Scientist: The site on this DUF6314 domain-containing protein from Rickettsia is mostly beta strands, with aromatic and aliphatic side chains lying among charged ones. How does a 73-residue minibinder cover the greasy parts without stranding polar groups away from water?

The target sequence is: MDSCFCRNDINSNVTKPKCHKNDIDIYQMPSKNNSVKEIFSRLSGKYRINRIIDNYGYGEGIAYFLQLNSQSFRQDKFKSKPAERTKVREQRLDSKNLLVSSFVNDAVPESLNELIYKEELQIHYNDYTHKILANKEYKYILENNNIVKYFAKAENSLFHRLDFIDNSRATGSHLCGSDEYNATYIFLNPDSFTLNYQVLGPQKDYNINTVFNRI

The starting binder is: MTKTLTVIYDDGTDTMRAEVEVPADATDDQIEEIAARLQRILPFFGIAELDEEEQAEIIADFAEQIREQLAAN

Predicted complex (target, then binder):
Amino acid sequence: MDSCFCRNDINSNVTKPKCHKNDIDIYQMPSKNNSVKEIFSRLSGKYRINRIIDNYGYGEGIAYFLQLNSQSFRQDKFKSKPAERTKVREQRLDSKNLLVSSFVNDAVPESLNELIYKEELQIHYNDYTHKILANKEYKYILENNNIVKYFAKAENSLFHRLDFIDNSRATGSHLCGSDEYNATYIFLNPDSFTLNYQVLGPQKDYNINTVFNRI
Amino acid sequence: MTKTLTVIYDDGTDTMRAEVEVPADATDDQIEEIAARLQRILPFFGIAELDEEEQAEIIADFAEQIREQLAAN
């Protein structure tokens, strides 16, 4: 089974069909559209991140929001093949086959509307004294004047849409089985934002808070 | 006596690389408990939130990685 949230996200019968994409832009407003595009354009870059998971641990590392066409960075990050080491998961997304060879000048706007999110994190879990290193990928896409976060798999499973409640705050929700992941983004200034997930489920009640500082 | 081994989670986009101390003469029960502890770390850092079947599959993979490294010594 795929270790992505999508499969576990669909334990709830009600939300499975709609977890992948929000097709309705009923929250779209002219002033928010301008603000949303501006926020999306400023996401690009490199950030130092600090993550706290309530009383369970913390992490520190680097995150990147990259335009799809950054060839030099891709080679640095995609050197090691996603591996047969995931024997438990035999489904493998081959992102190498999705090379930017589909660049047509008339179609280039896709790179302006798409950011690859990557993070490299050192994890400090309670009572665990050895090194834990983690990497994660997501995709952020600007569609219909909304910022939408997807899992990075080739199927582009929906994680959540950023629903802005004002010029600097957005929320989103994702249901993974019986567990809710309620996101809150706070864009503090052009160089800093926070992302908080409230994770609520039958046996879960904790927060994952990440602070992003541009470097 | 213990050995420091490396256990890797990798699903093509998300990875975790963890060093773990394992008794050189670890029993199957000890290996499975170590593997289960490692698997429980994944969801707390946003890496894979899985149902019980998927969790068991990951635990089995981690345990196999440990056994292979112990056998190689």
């Amino acid at each position: 089974m795929d270790s992505c949230f999508c499969r576990n996200d669909i334990n709830s019968n009600v939300t499975k069909p709609k977890c992948h994409k929000n097709d309705i832009d009923i929250y779209q407003m002219p002033s928010k559209n301008n603000s949303v595009k501006e926020i999306f354009s400023r996401l690009s870059g490199k950030y130092r991140i600090n993550r706290i998971i309530d009383n369970y641990g913390y992490g520190e590392g680097i995150a990147y929001f990259l335009q799809l066409n950054s060839q030099s960075f891709r080679q640095d990050k995609f050197k090691s093949k996603p591996a047969e080491r995931t024997k438990v998961r035999e489904q493998r997304l081959d992102s190498k086959n999705l090379l930017v060879s589909s660049f047509v000048n008339d179609a280039v706007p896709e790179s302006l509307n798409e950011l690859i999110y990557k993070e490299e994190l050192q994890i400090h879990y309670n009572d665990y004294t050895h090194k834990i290193l983690a990497n994660k990928e997501y995709k952020y896409i600007l569609e219909n004047n909304n910022i939408v976060k997807y899992f990075a798999k080739a199927e582009n499973s929906l994680f959540h849409r950023l629903d802005f409640i004002d010029n600097s705050r957005a929320t989103g929700s994702h249901l993974c089985g019986s567990d809710e992941y309620n996101a809150t983004y706070i864009f503090l200034n052009p160089d800093s934002f926070t992302l908080n997930y409230q994770v609520l489920g039958p046996q879960k009640d904790y927060n994952i808070n990440t602070v992003f500082n541009r470097i | 006596m213990t050995k420091t081994l490396t256990v890797i989670y990798d699903d093509g986009t998300d990875t975790m690389r963890a060093e773990v101390e394992v008794p050189a003469d670890a029993t199957d029960d000890q290996i499975e408990e170590i593997a289960a502890r490692l698997q429980r770390i994944l969801p707390f850092f946003g890496i894979a939130e899985l149902d019980e079947e998927e969790q068991a599959e990951i635990i089995a993979d981690f345990a196999e990685q440990i056994r292979e490294q112990l056998a190689a010594n």

Colleague: The structures and binding changes here are all computed predictions, not measurements. At the start, the binder's second strand pairs with the target, its T15, R17 and E19 making backbone hydrogen bonds to target N135, L133 and K131. From the binder's first helix, L38, I41, F44 and F45 cover a patch that includes target I53, Y56, Y125 and Y128. Binder D11, D14 and E49 form salt bridges with target K153, K136 and K204, respectively.

Scientist: What happens with P43R+I47Q, in the first helix and the loop after it?

Colleague: Predicted binding is far weaker. Binder P43 originally grazes target Y206, and binder I47 rests against target K136. This candidate has no reliable pose, so its new contacts are unknown and neither mutation can be singled out. The start remains the running best.

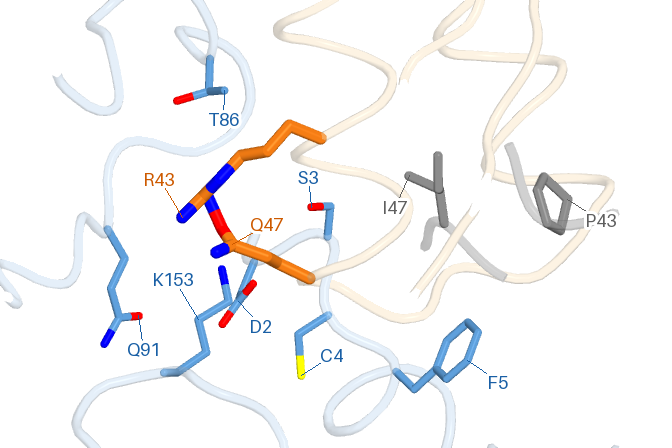
P43R+I47Q laid onto the earlier pose, with old side chains gray, new ones orange, and target residues including F5, T86 and K153 blue. In every panel, a dashed line is a polar contact in that particular model; the text goes by what most predictions agree on, which may be fewer bonds.

Scientist: And I41P, in the same helix?

Colleague: It is predicted to diminish binding and is dropped. Isoleucine touches target Y125 and I132, while proline keeps only Y125. The binder shifts, and although its L38 picks up target I132, its D11 and D14 each lose a polar contact. Proline lacks the backbone NH that a helix uses for hydrogen bonding, so distortion may add to the loss of packing.

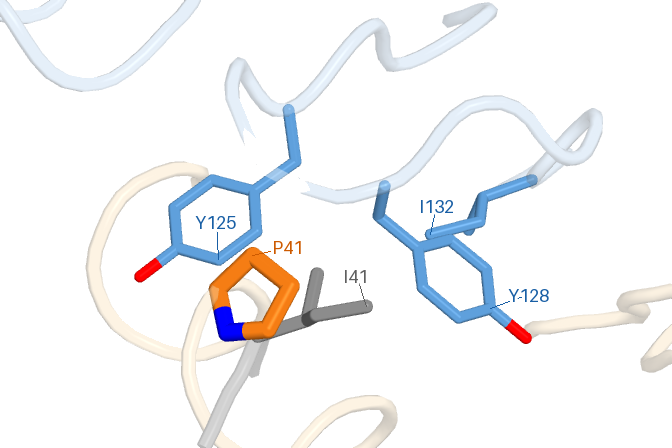
I41P with target Y125, Y128 and I132.

Scientist: What about E33A+E54D, one in each helix?

Colleague: Predicted binding is about the same, so the running best stays. Neither position has a lasting target contact before or after. The pose moves and binder D11 loses its salt bridge to target K153, suggesting that this pair is dispensable.

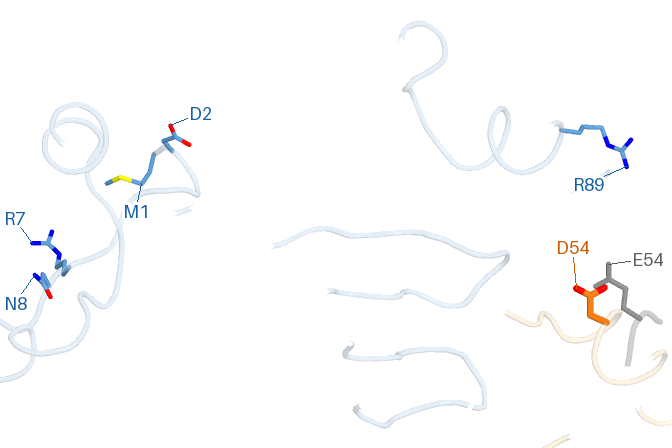
E54D with target M1, D2, R7, N8 and R89.

Scientist: How does E19I+F44W fare, in the second strand and first helix?

Colleague: This candidate is predicted to bind worse and is set aside. Binder I19 keeps the backbone pairing with target K131 but loses the hydrogen bond to target Y128. Tryptophan covers the same target residues as phenylalanine, I53, Y56, Y125 and Y206, and its backbone bonds to target R51. However, binder F45 leaves target I53, and binder L38 leaves target Y128. The larger ring may displace the helix, though either mutation could be responsible.

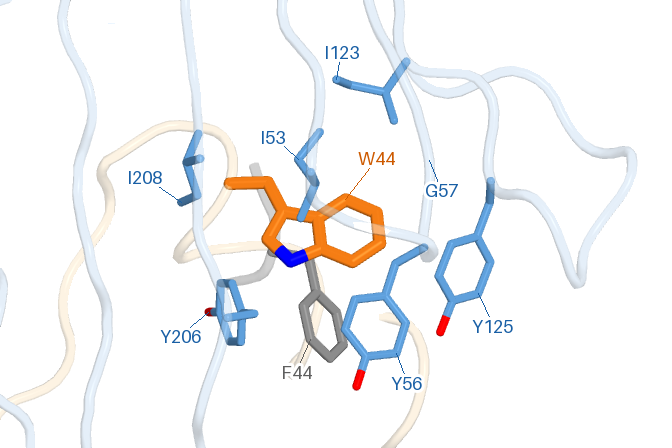
F44W with target residues including I53, Y56, Y125 and Y206.

Scientist: What does L38K+L50E do, in the first helix and the following loop?

Colleague: It is predicted to destabilize the complex, so neither mutation is kept. Binder L38 sits against target Y128, which the lysine only brushes. Binder position 50 goes from no steady contact to skimming target C176 and G177. Leucine may suit the tyrosine ring better, or the new glutamate may be unwelcome near target D179.

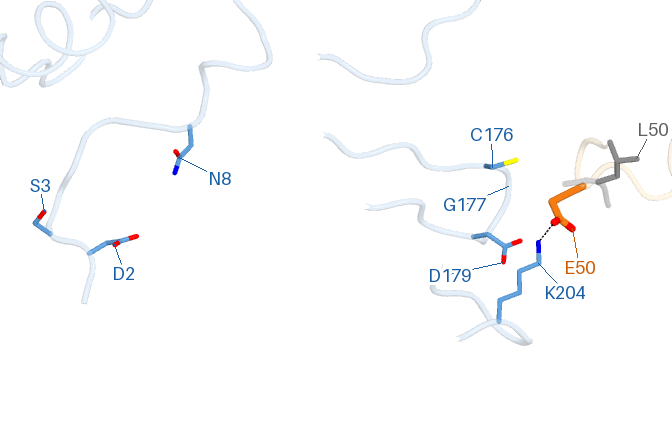
L50E with target residues including C176, G177, D179 and K204.

Scientist: And T13Y+E54Y, in the loop before the second strand and in the second helix?

Colleague: Predicted binding is weaker, and the start still stands. Binder position 13 trades target A152 for F151 and S157, while binder Y54 makes only glancing contacts. In the shifted pose, binder T15 loses its backbone pairing with target N135, and binder D14 its bond to the backbone of target E137. The added aromatic bulk may pull that end of the strand out of place.

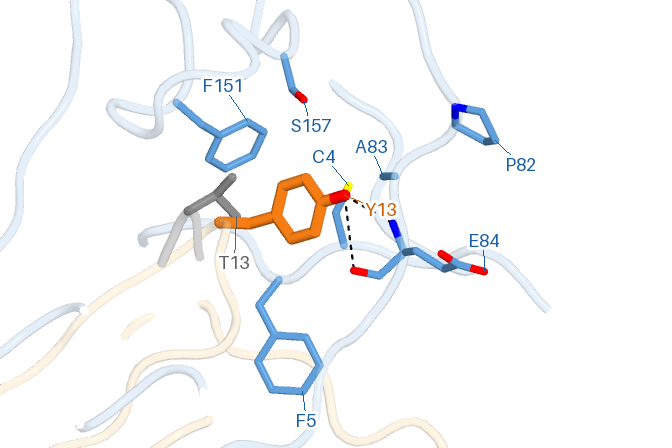
T13Y, with the old binder laid onto the new pose and target residues including F151 and S157.

Scientist: What about A18Q+E57M, in the second strand and second helix?

Colleague: Binding is predicted to change little, and the pair is not adopted. Glutamine lies against target I132 just as alanine does, so binder position 18 seems to have room to spare. Binder position 57 has no steady contact in either form.

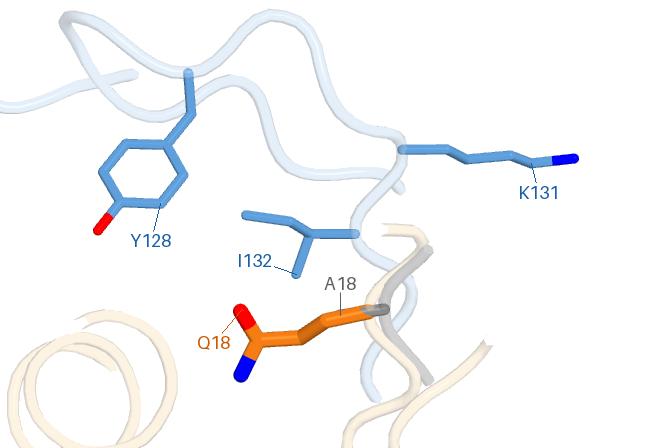
A18Q with target Y128, K131 and I132.

Scientist: What comes of D10N, in the first strand?

Colleague: Predicted binding holds level, leaving the running best unchanged. The aspartate only grazes target T86, and the asparagine has no steady partner. Binder L38 also slips off target Y128, so losing that contact need not be costly in itself.

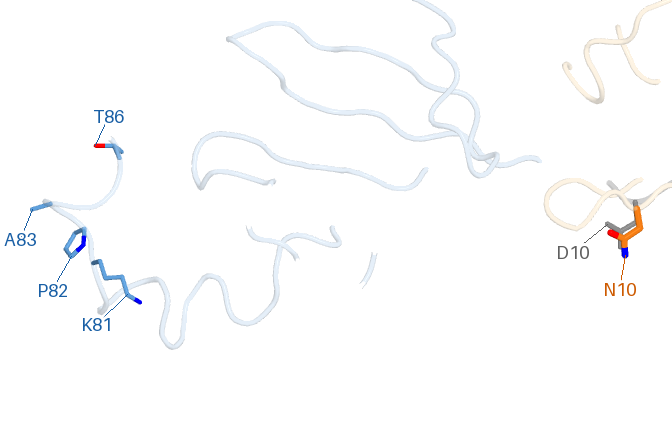
D10N with target K81, P82, A83 and T86.

Scientist: How about L38I+F45E, both in the first helix?

Colleague: The pair is predicted to diminish binding and is discarded. Binder I38 no longer reaches target Y128. Binder F45 nestles among target I53, Y58, L121, I123 and Y125, whereas the glutamate forms a salt bridge with target R51, touches K136 and sits near the like charge of target E119. The new polar contacts probably cannot repay leaving the hydrophobic cluster, though F45E is not tested alone.

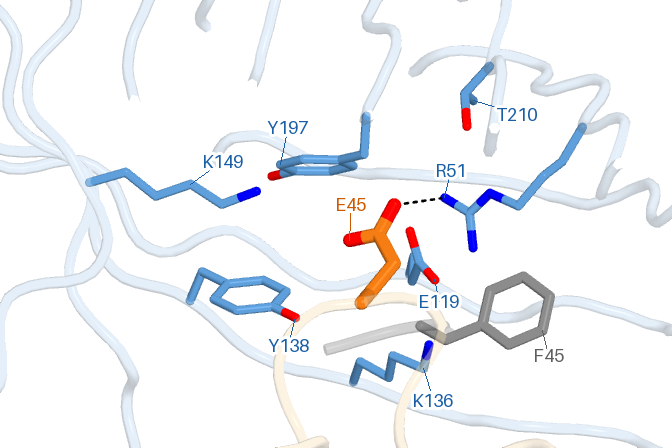
F45E, with the old binder laid onto the new pose and target residues including R51, E119, K136 and Y138.

Scientist: And A18S, back in the second strand?

Colleague: It is predicted to bind about as well, so alanine stays. Serine keeps the contact with target I132 and adds a hydrogen bond to target Y128, but binder E19 loses its backbone pairing with target K131. The gain and loss may cancel.

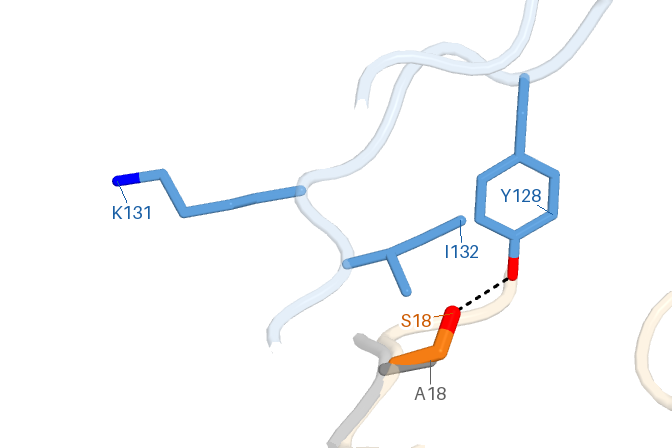
A18S with target Y128, K131 and I132.

Scientist: What does P43D do in the first helix?

Colleague: It is predicted to boost binding greatly and becomes the running best. Where proline merely brushes target Y206, aspartate forms a salt bridge with target K204. As the pose adjusts, binder R37 meets target Y128, and target K136 gains a hydrogen bond with the backbone of binder I47 and a salt bridge with binder E49. Charge matching is a likely reason, consistent with the much weaker prediction for the candidate carrying arginine here. Removing proline may also relax the helix.

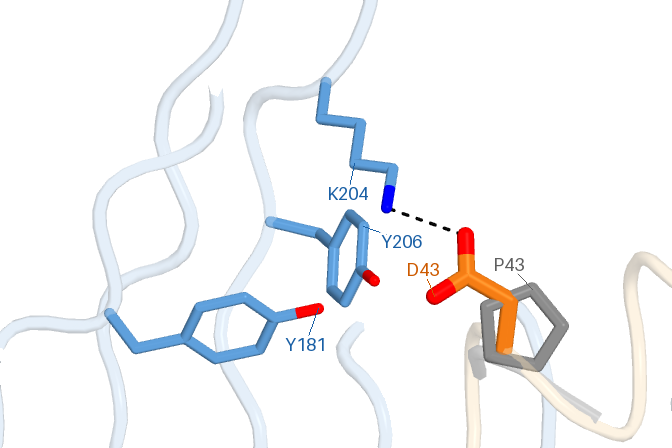
P43D with target Y181, K204 and Y206.

Scientist: On that background, what about M16R+R37L, in the second strand and first helix?

Colleague: This candidate is predicted to bind far worse, so only P43D carries forward. Binder M16 lies on target I132 and A134, and binder R37 on target Y128, but neither replacement holds a steady contact. Binder F45 also loses target Y125. A charged arginine is plausibly a poor substitute for methionine on that nonpolar surface, but R37L may share the blame.

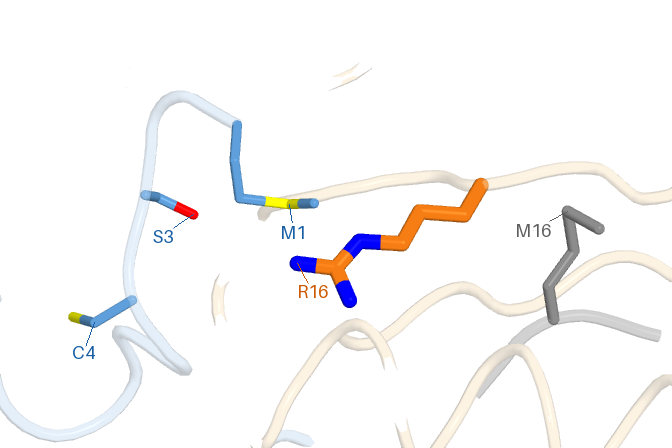
M16R, with the old binder laid onto the new pose and target M1, S3 and C4.

Scientist: And R17K+L50I, in the second strand and the loop between the helices?

Colleague: Predicted binding hardly moves, and neither is retained. Binder position 17 bonds to target L133 through its backbone, which lysine does equally well. At binder position 50, leucine skims target C176, and isoleucine makes similarly faint contacts around it.

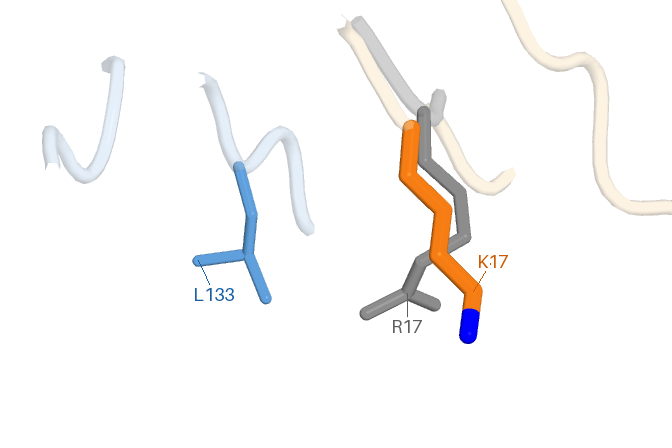
R17K with target L133.

Scientist: What if R17E reverses that charge?

Colleague: The complex is predicted to be about as stable, so the running best keeps its arginine. The backbone bond to target L133 survives. Binder D11 regains target K153 and binder F44 regains target I53, without evident benefit. With either charge tolerated, the backbone appears to be what counts here.

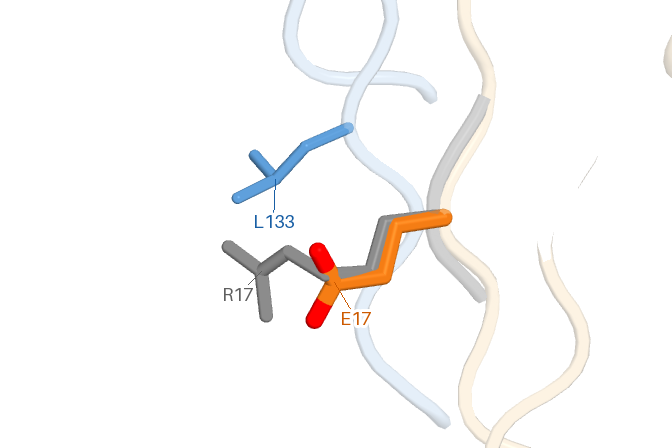
R17E with target L133.

Scientist: How does R37K+E49I fare, in the first helix and the following loop?

Colleague: Predicted binding is stronger, and both mutations join P43D in the running best. Binder position 37 moves from target Y128 to Y125. Binder E49 has a salt bridge to target K136 and a hydrogen bond to target Y138, but lies among the rings of target F151, F159 and Y181. Isoleucine gives up the polar bonds, keeps those rings and adds target C176. Binder D43 also gains a hydrogen bond to target Y206. A nonpolar side chain probably avoids the cost of stripping water from a carboxylate in that pocket, although neither mutation is isolated.

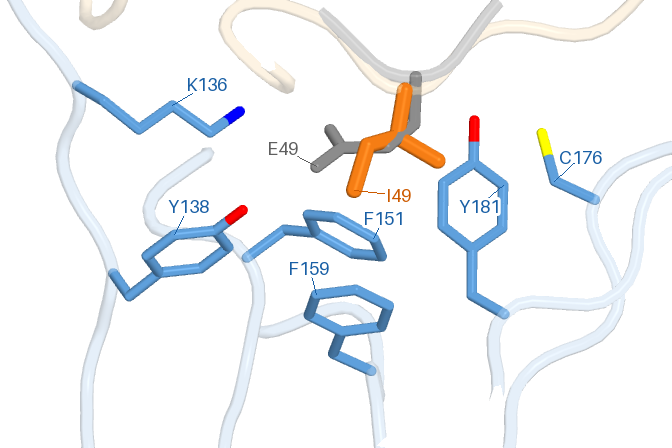
E49I with target K136, Y138, F151, F159, C176 and Y181.

Scientist: What about T13V+R17E, in the second strand and the loop leading into it?

Colleague: Predicted binding is essentially unchanged, and the pair is left out. In the loop, valine settles against target E137 and K153, which threonine only brushes, while binder E17 keeps the backbone bond to target L133. The extra packing brings no clear gain.

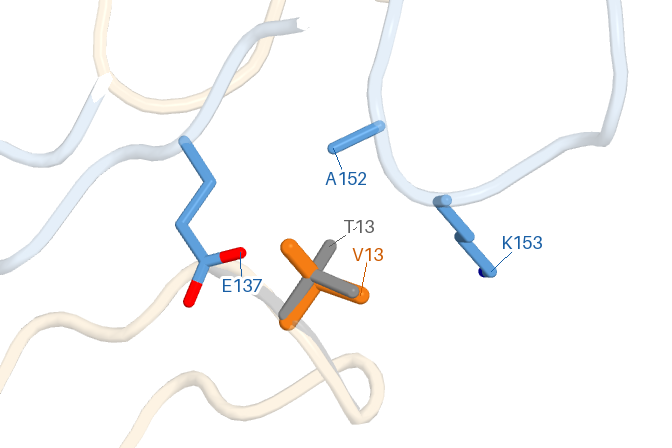
T13V with target E137, A152 and K153.

Scientist: Which design is best overall?

Colleague: The one carrying R37K+P43D+E49I. It is predicted to bind far better than the start, with a confidently modelled interface.

Its sequence is: MTKTLTVIYDDGTDTMRAEVEVPADATDDQIEEIAAKLQRILDFFGIAILDEEEQAEIIADFAEQIREQLAAN

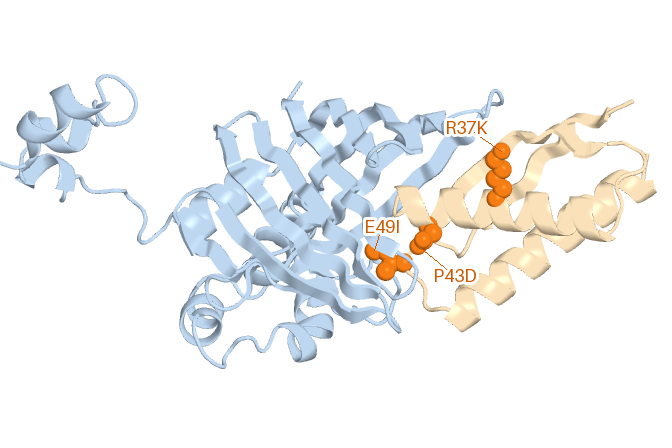
The whole final complex, with the target pale blue, the binder pale orange, and the side chains from R37K+P43D+E49I as orange spheres.

Scientist: So what does this target want from a binder?

Colleague: The predictions favor a strand whose backbone at binder positions 15, 17 and 19 pairs with target N135, L133 and K131. Side chains can vary at binder positions 17 and 18, while nonpolar M16 covers target I132 and A134, and acidic D14 meets target K136. Alongside, they favor an intact helix that sets binder I41, F44 and F45 on the hydrophobic patch around target I53, I123 and Y125.

The clearest single preference is aspartate at binder position 43, facing target K204. An aliphatic residue at binder position 49, among target F151, F159 and Y181, is favored together with lysine at binder position 37.

The predictions argue against proline at binder position 41. Less certainly, because the mutations come in pairs, they also disfavor arginine at binder positions 16 and 43, a charge at 38 or 45, and larger aromatic side chains at 13 and 44.